# Designing a minibinder against a DUF1508 protein

The target was a DUF1508 domain-containing protein from Mycobacteriaceae, or possibly one domain of it.

Target sequence: MRRPGLYVRQSENGDGEFWYVIKSPNGHILATSEMFPSRSNAKRAARAFIRLVAPVTVEFSYWAGPVPPLRAKGYRLVTERIR

Starting 94-residue binder: SGRLSRRQKRTVRQLVDTLVDAATNESYSPFVQKVRFLHAAIRIDRAFRRVGNPAYIRSLDRLAAVAERVKRGEPLDARDVRRAAAPVQRAVDQ

Computed backbone of the complex, before any changes:
């Protein structure tokens, strides 16, 4: 499978705000979204945008996991393809 | 009709700068130009439509036209982008 042409990192701030960042394969930030009320809303918005700039494969990722005191099995990067 | 807050206006001004930068920065590939331009344009469109102010929405006419051509594969033209950005900038500066 070919490398993704774009990477979308979904982030959150703990105050119920979610956003995404679009990165090139080289790690450069190309775009940052406004705030959304959920990961689902941010992902849906990212998918809608990706449809406009196709055709590249896109990896969507976000940090998930329990509170930091569980670091041995704590936060991990969850990834998936959304294009 | 509603108006953008001062913070929202600052954000839109930054997005307008991003539109112009996408079209004029020689270090960007055509694909990077397209991603940066279209994303900024969509953010501006959403911000203006949430407020629902007809003057803001009318200021998007040229930007929408450029965006449609870019979606179809036309290259980003700096003159077209500057012409499209000016009405948007004026709308938030009033």
């Amino acid at each position: 499978m070919r490398r993704p042409g774009l990477y979308v990192r979904q982030s959150e701030n703990g105050d119920g705000e979610f956003w995404y960042v679009i990165k090139s394969p080289n790690g450069h930030i190309l775009a940052t979204s406004e705030m959304f009320p959920s990961r689902s809303n941010a992902k849906r918005a990212a998918r809608a945008f990706i449809r406009l700039v196709a055709p590249v494969t896109v990896e969507f990722s976000y940090w998930a996991g329990p509170v930091p005191p569980l670091r041995a099995k704590g936060y991990r990067l969850v990834t998936e393809r959304i294009r | 009709s509603g108006r953008l807050s001062r913070r929202q206006k600052r954000t839109v001004r930054q997005l307008v700068d991003t539109l112009v930068d996408a079209a004029t920065n020689e270090s960007y590939s055509p694909f990077v130009q397209k991603v940066r331009f279209l994303h900024a344009a969509i953010r501006i469109d959403r911000a203006f439509r949430r407020v629902g102010n007809p003057a803001y929405i009318r200021s998007l006419d040229r930007l929408a036209a450029v965006a449609e051509r870019v979606k179809r594969g036309e290259p980003l033209d700096a003159r077209d982008v500057r012409r499209a950005a000016a009405p948007v900038q004026r709308a938030v500066d009033q």

The target's site combined strand residues (Leu6, Tyr20, Ile22, Leu30 to Thr32), a helix bearing Phe49, Leu52 and Val53, and loop residues including Ser33, Glu34 and Val56. The binder faced it mainly with helix 2, which held every mutated position unless otherwise stated. All structures and outcomes below were computed from predicted interfaces rather than measured.

## Design 1

Against the starting binder, K34R, V35E, R36G and K71R (helix 3) were predicted to give a far poorer binder. No reliable complex emerged. Binder Val35 had rested against target Leu30, Phe49 and Val53, where burying a charge would be costly. Glycine may also have destabilized the helix.

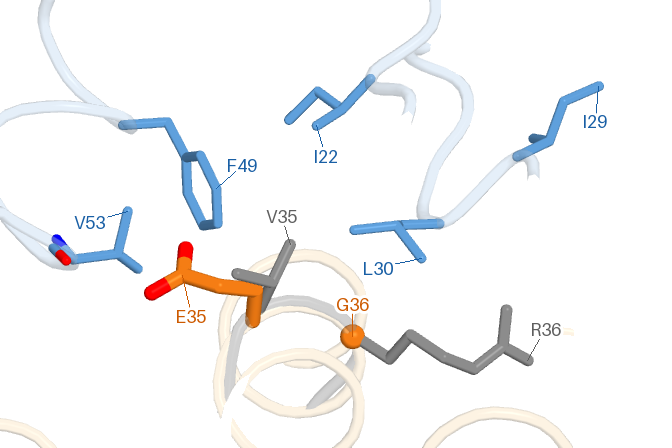
V35E and R36G overlaid on the earlier pose near target Leu30, Phe49 and Val53, with old side chains gray, new ones orange and target residues blue. Dashes in these pictures mark polar contacts in a single prediction; some don't hold up in repeat predictions, and the text doesn't count them.

## Design 2

With V16A (helix 1), F31L, Y56D and D61S (both helix 3), the modelled grip was tighter, making this the running best. Binder Leu31 kept phenylalanine's contact with target Leu6 but lost Val53 and Val56, while binder Val35 gained target Leu6 and Ile22. The smaller leucine may have let the helix settle differently, although the other mutations, which made no steady contacts, could have contributed.

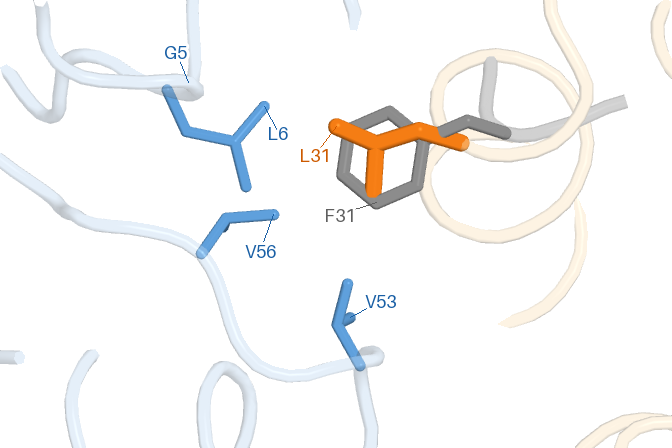
F31L beside target Leu6, Val53 and Val56.

## Design 3

Once L31M, V32I, R36V and L38D were in the sequence, predicted affinity was much lower. The binder could not be placed reliably. Its Leu31 had touched target Leu6, and its Val32 and Arg36 target Leu30. The harshest change was probably L38D, which put a charge where leucine had met target Phe49.

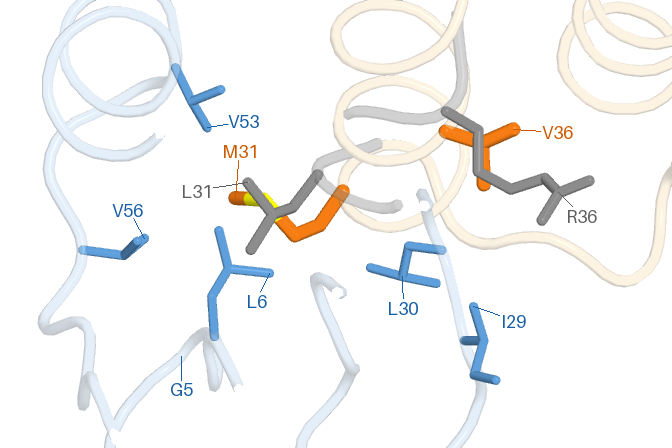
L31M and R36V overlaid on the earlier pose near target Leu6 and Leu30.

## Design 4

The mutant carrying L31Y, H39E, I42V and R43G was predicted to be strongly affinity-reducing. Its docking was uncertain. Binder His39 had hydrogen-bonded to target Tyr20 while nestling against Ala31, Ser33 and Phe49, and binder Arg43 had bonded to the target's Thr32 backbone. Glutamate and glycine plausibly preserved neither arrangement.

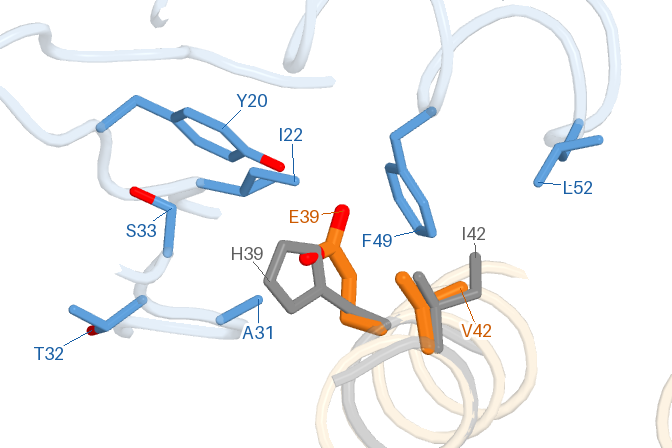
H39E and I42V overlaid on the earlier pose near target Tyr20, Phe49 and Leu52.

## Design 5

Against the running best, K34Y and V35F were predicted to leave a far poorer binder. No dependable binding mode appeared. Binder Lys34 had only grazed the target, but Val35 had sat among target Leu6, Ile22, Leu30, Phe49 and Val53. Phenylalanine matched that greasy environment chemically but was perhaps too large.

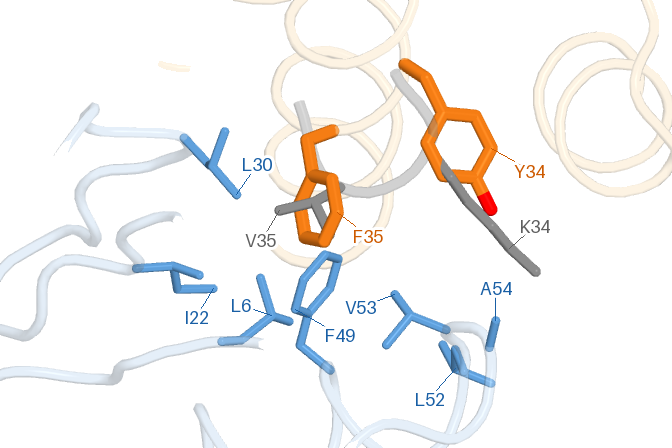
V35F and K34Y near target Leu6, Leu30, Phe49 and Val53.

## Design 6

With L31Y, R36K, R50V and K71Y, the computed grip was much looser. Binder Tyr31 added target Val53 and Val56 to its Leu6 contact, yet binder Val35 lost target Leu6 and Ile22, suggesting that the ring held the helix away. R50V removed a salt bridge to target Glu34, while binder Lys36 and Tyr71 kept their predecessors' contacts. These shifts did not clearly explain so large a drop.

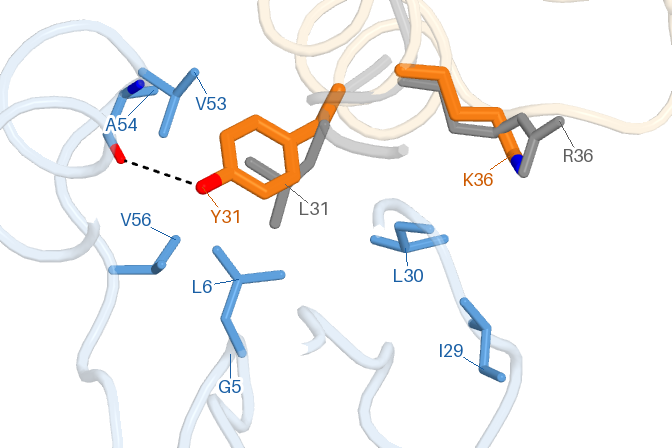
L31Y and R36K near target Leu6, Leu30, Val53 and Val56.

## Design 7

Once L31K and H39L were introduced, expected affinity was far lower. The complex was unresolved. Lysine brought a charge near target Leu6, while leucine could not reproduce histidine's hydrogen bond to target Tyr20. Losing that bond seemed the likelier cause, though neither mutation was tried alone.

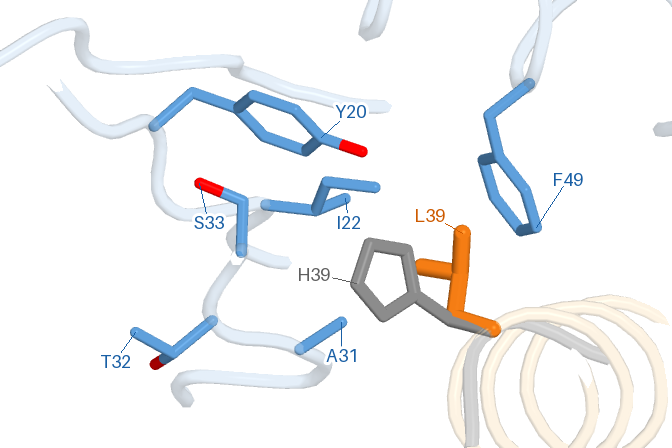
H39L overlaid on the earlier pose near target Tyr20, Ala31 and Phe49.

## Design 8

The V35T and R36M mutant was predicted to be roughly affinity-neutral and was not kept. Binder Thr35 retained target Ile22, Leu30 and Phe49 but lost Leu6 and Val53; its valine-like shape probably made the hydroxyl tolerable. Binder Met36 lay against target Leu30 as arginine had, suggesting that this contact needed no charge.

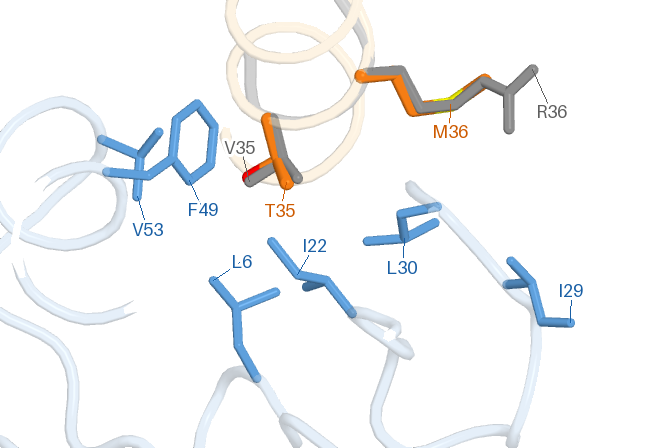
V35T and R36M near target Ile22, Leu30 and Phe49.

## Design 9

Against the running best, K34R, H39R, I42D and R43P were predicted to yield a much poorer binder. No trustworthy arrangement was found. Arginine replaced the snugly fitted histidine, and aspartate replaced an isoleucine touching target Phe49. Proline removed the side chain that bonded to target Thr32 and may have kinked the helix.

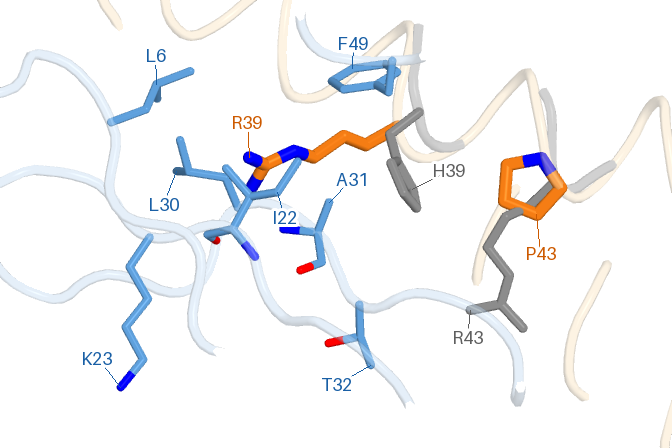
H39R and R43P overlaid on the earlier pose near target Ala31, Thr32 and Phe49.

## Design 10

With R50E and K71R, the modelled grip was about as tight as before, and neither mutation was retained. Binder Glu50 lost the salt bridge to target Glu34, which therefore appeared dispensable. On helix 3, Arg71 leaned on target Leu52 as lysine had, presumably through its similar hydrocarbon stem.

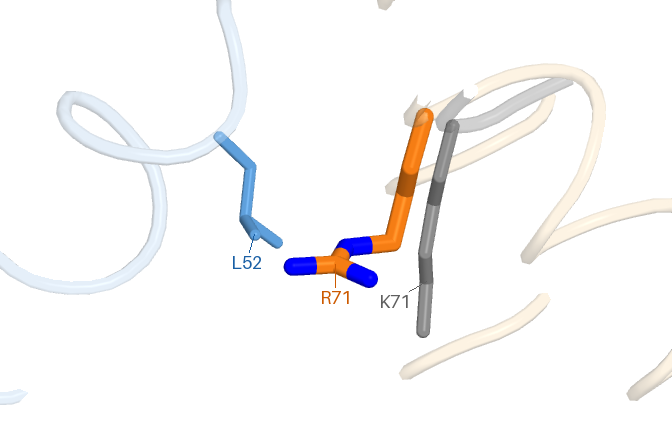
K71R beside target Leu52.

## Design 11

Once K34N, R36L, H39F and R43L were present, predicted affinity fell steeply. The binder's position was uncertain. Phenylalanine kept a ring at binder position 39 but could not hydrogen-bond to target Tyr20, nor could the leucine side chain at 43 bond to target Thr32. Hydrophobic bulk seemed a poor substitute for these polar links.

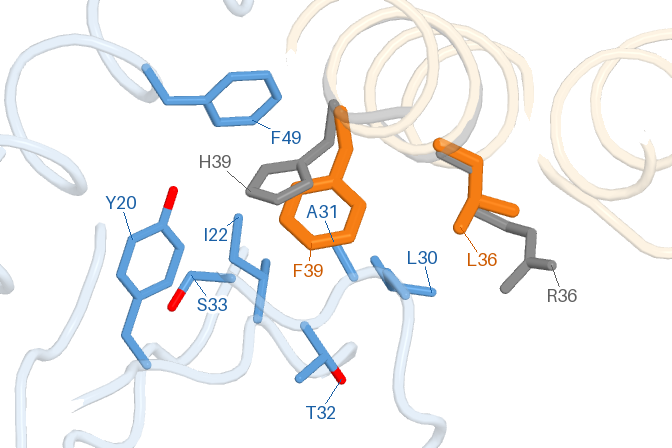
H39F and R36L overlaid on the earlier pose near target Tyr20, Leu30 and Phe49.

## Design 12

The L31E and R36V mutant was predicted to be affinity-enhancing and became the running best. Binder Glu31 made no steady contact, giving up target Leu6, while Val36 still touched target Leu30. The helix seemed to shift: binder His39 gained target Ile22, Ile42 gained Leu52, and Arg43 gained Glu34. Meanwhile binder Val35 lost target Ile22 and Leu30, and Leu38 lost Phe49. The benefit may have come from this reseating.

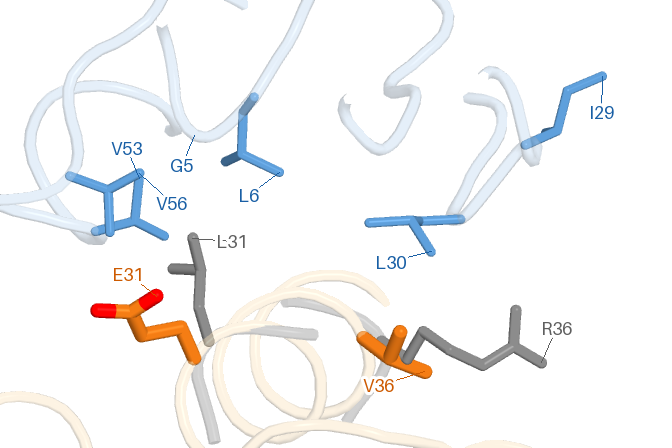
R36V and L31E near target Leu6, Leu30 and Val53.

## Design 13

Against the running best, H39Y, R43K, R46N and K71R were predicted to make a far poorer binder. The model offered no dependable complex. Tyrosine may have overfilled the histidine's niche beside target Tyr20. Lysine kept the charge but lacked arginine's hydrogen-bonding geometry, and asparagine could not maintain binder Arg46's salt bridge to target Glu34.

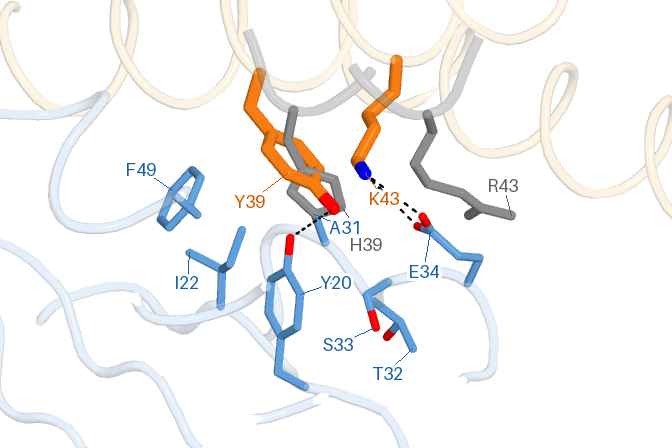
H39Y and R43K near target Tyr20, Thr32 and Glu34.

## Design 14

With L38V, H39L, R43N and R46F, the predicted grip was far looser. Docking was again unreliable. Binder Leu38 had only brushed the target, so the likelier damage came from replacing the residues that bonded to target Tyr20, Thr32 and Glu34 all at once.

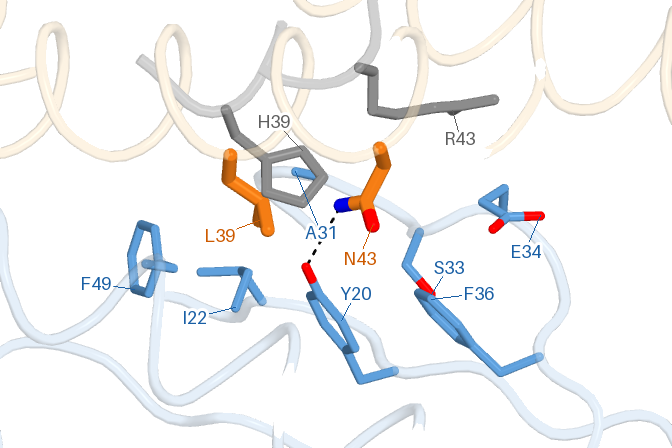
H39L and R43N near target Tyr20, Ser33 and Glu34.

## Design 15

Once V35Y and R43E were in place, computed affinity was much lower. No convincing complex formed. Tyrosine probably crowded target Leu6 and Phe49, which binder Val35 had touched. Glutamate could not donate arginine's hydrogen bond to the target's Thr32 backbone and may have repelled its Glu34.

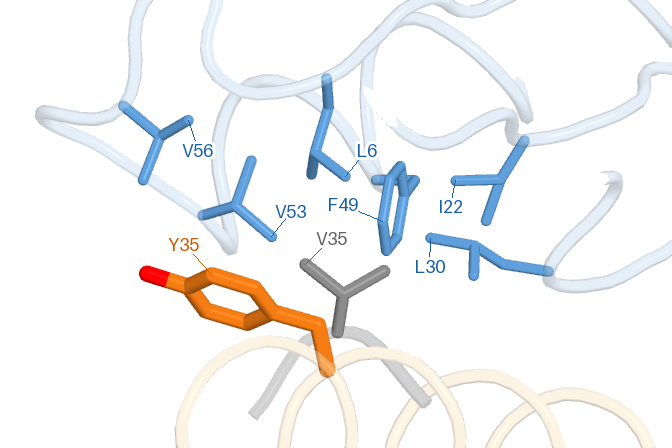
V35Y near target Leu6, Leu30 and Phe49.

## Design 16

The I42V and R50Y mutant was predicted to be affinity-enhancing and became the running best. Binder Val42 only skimmed target Phe49 and Leu52, which isoleucine had pressed against. Binder Tyr50 made no steady contact, where arginine had grazed target Glu34. Binder Arg46, however, gained a hydrogen bond to target Tyr20. The smaller valine perhaps allowed this approach, but the mutations were not separated.

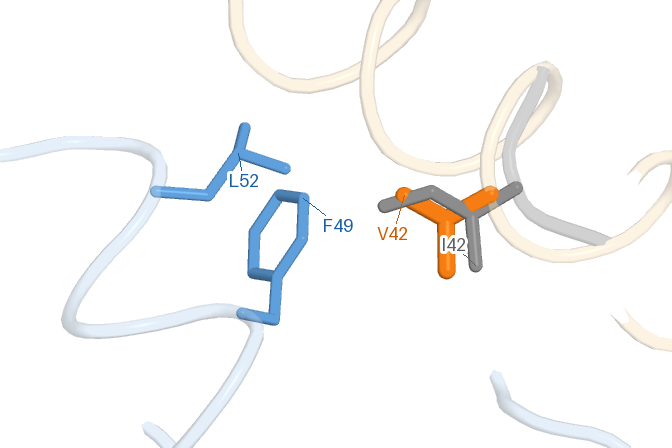
I42V beside target Phe49 and Leu52.

## Design 17

Against the running best, E31K, L38M, V42T and R46G were predicted to leave a much poorer binder. Its placement was unresolved. Glycine removed binder Arg46's links to target Tyr20 and Glu34, probably the main loss. The other mutations altered Leu38's contact with target Leu52 and two positions that had scarcely reached the target.

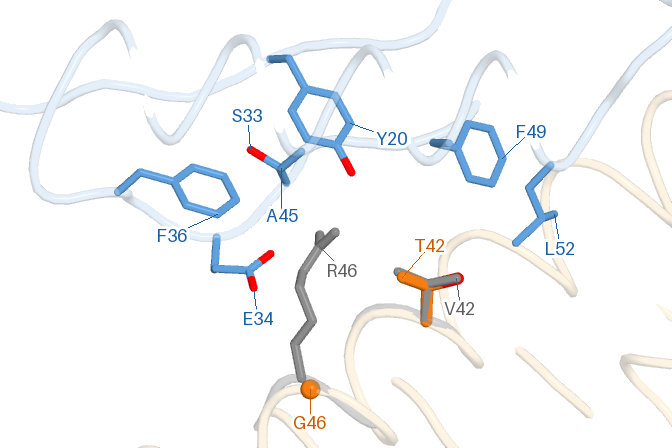
R46G and V42T overlaid on the earlier pose near target Tyr20, Glu34 and Phe49.

## The final binder

Design 16 was the best overall, carrying V16A, F31E, R36V, I42V, R50Y, Y56D and D61S. It was predicted to bind far better than the start, with a confidently modelled interface.

Final sequence: SGRLSRRQKRTVRQLADTLVDAATNESYSPEVQKVVFLHAAVRIDRAFRYVGNPADIRSLSRLAAVAERVKRGEPLDARDVRRAAAPVQRAVDQ

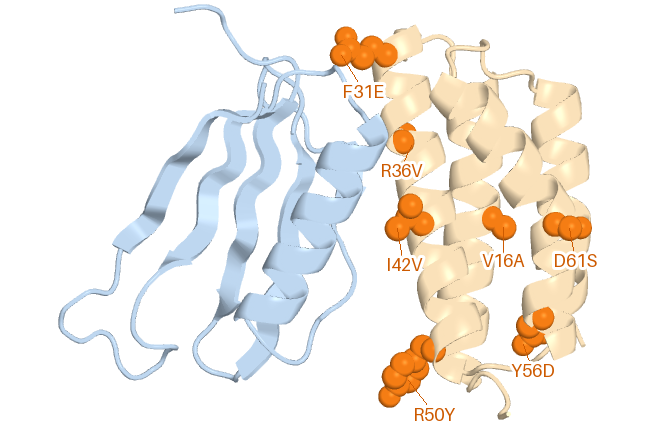
The final complex, with the target pale blue, the binder pale orange and side chains differing from the start as orange spheres.

## What this target wants

The predictions favored a polar core on binder helix 2: His39 bonded to target Tyr20, Arg43 to the Thr32 backbone and Glu34, and Arg46 to Tyr20 and Glu34. Every design replacing one of these fared far worse, though always alongside other mutations.

Around this core, they favored modest nonpolar side chains: binder Val32 against target Leu30, Val35 against Leu6, Leu30 and Phe49, and Leu38 against Leu52, which the long stem of binder Lys71 also touched. Binder position 35 tolerated threonine, 42 suited valine, and 71 accepted arginine. Position 31 did not need a hydrophobic residue, and neither 36 nor 50 needed a positive charge.

The predictions argued against aromatic rings at binder position 35, acidic residues at 35, 38 or 42, and glycine or proline within the binding helix.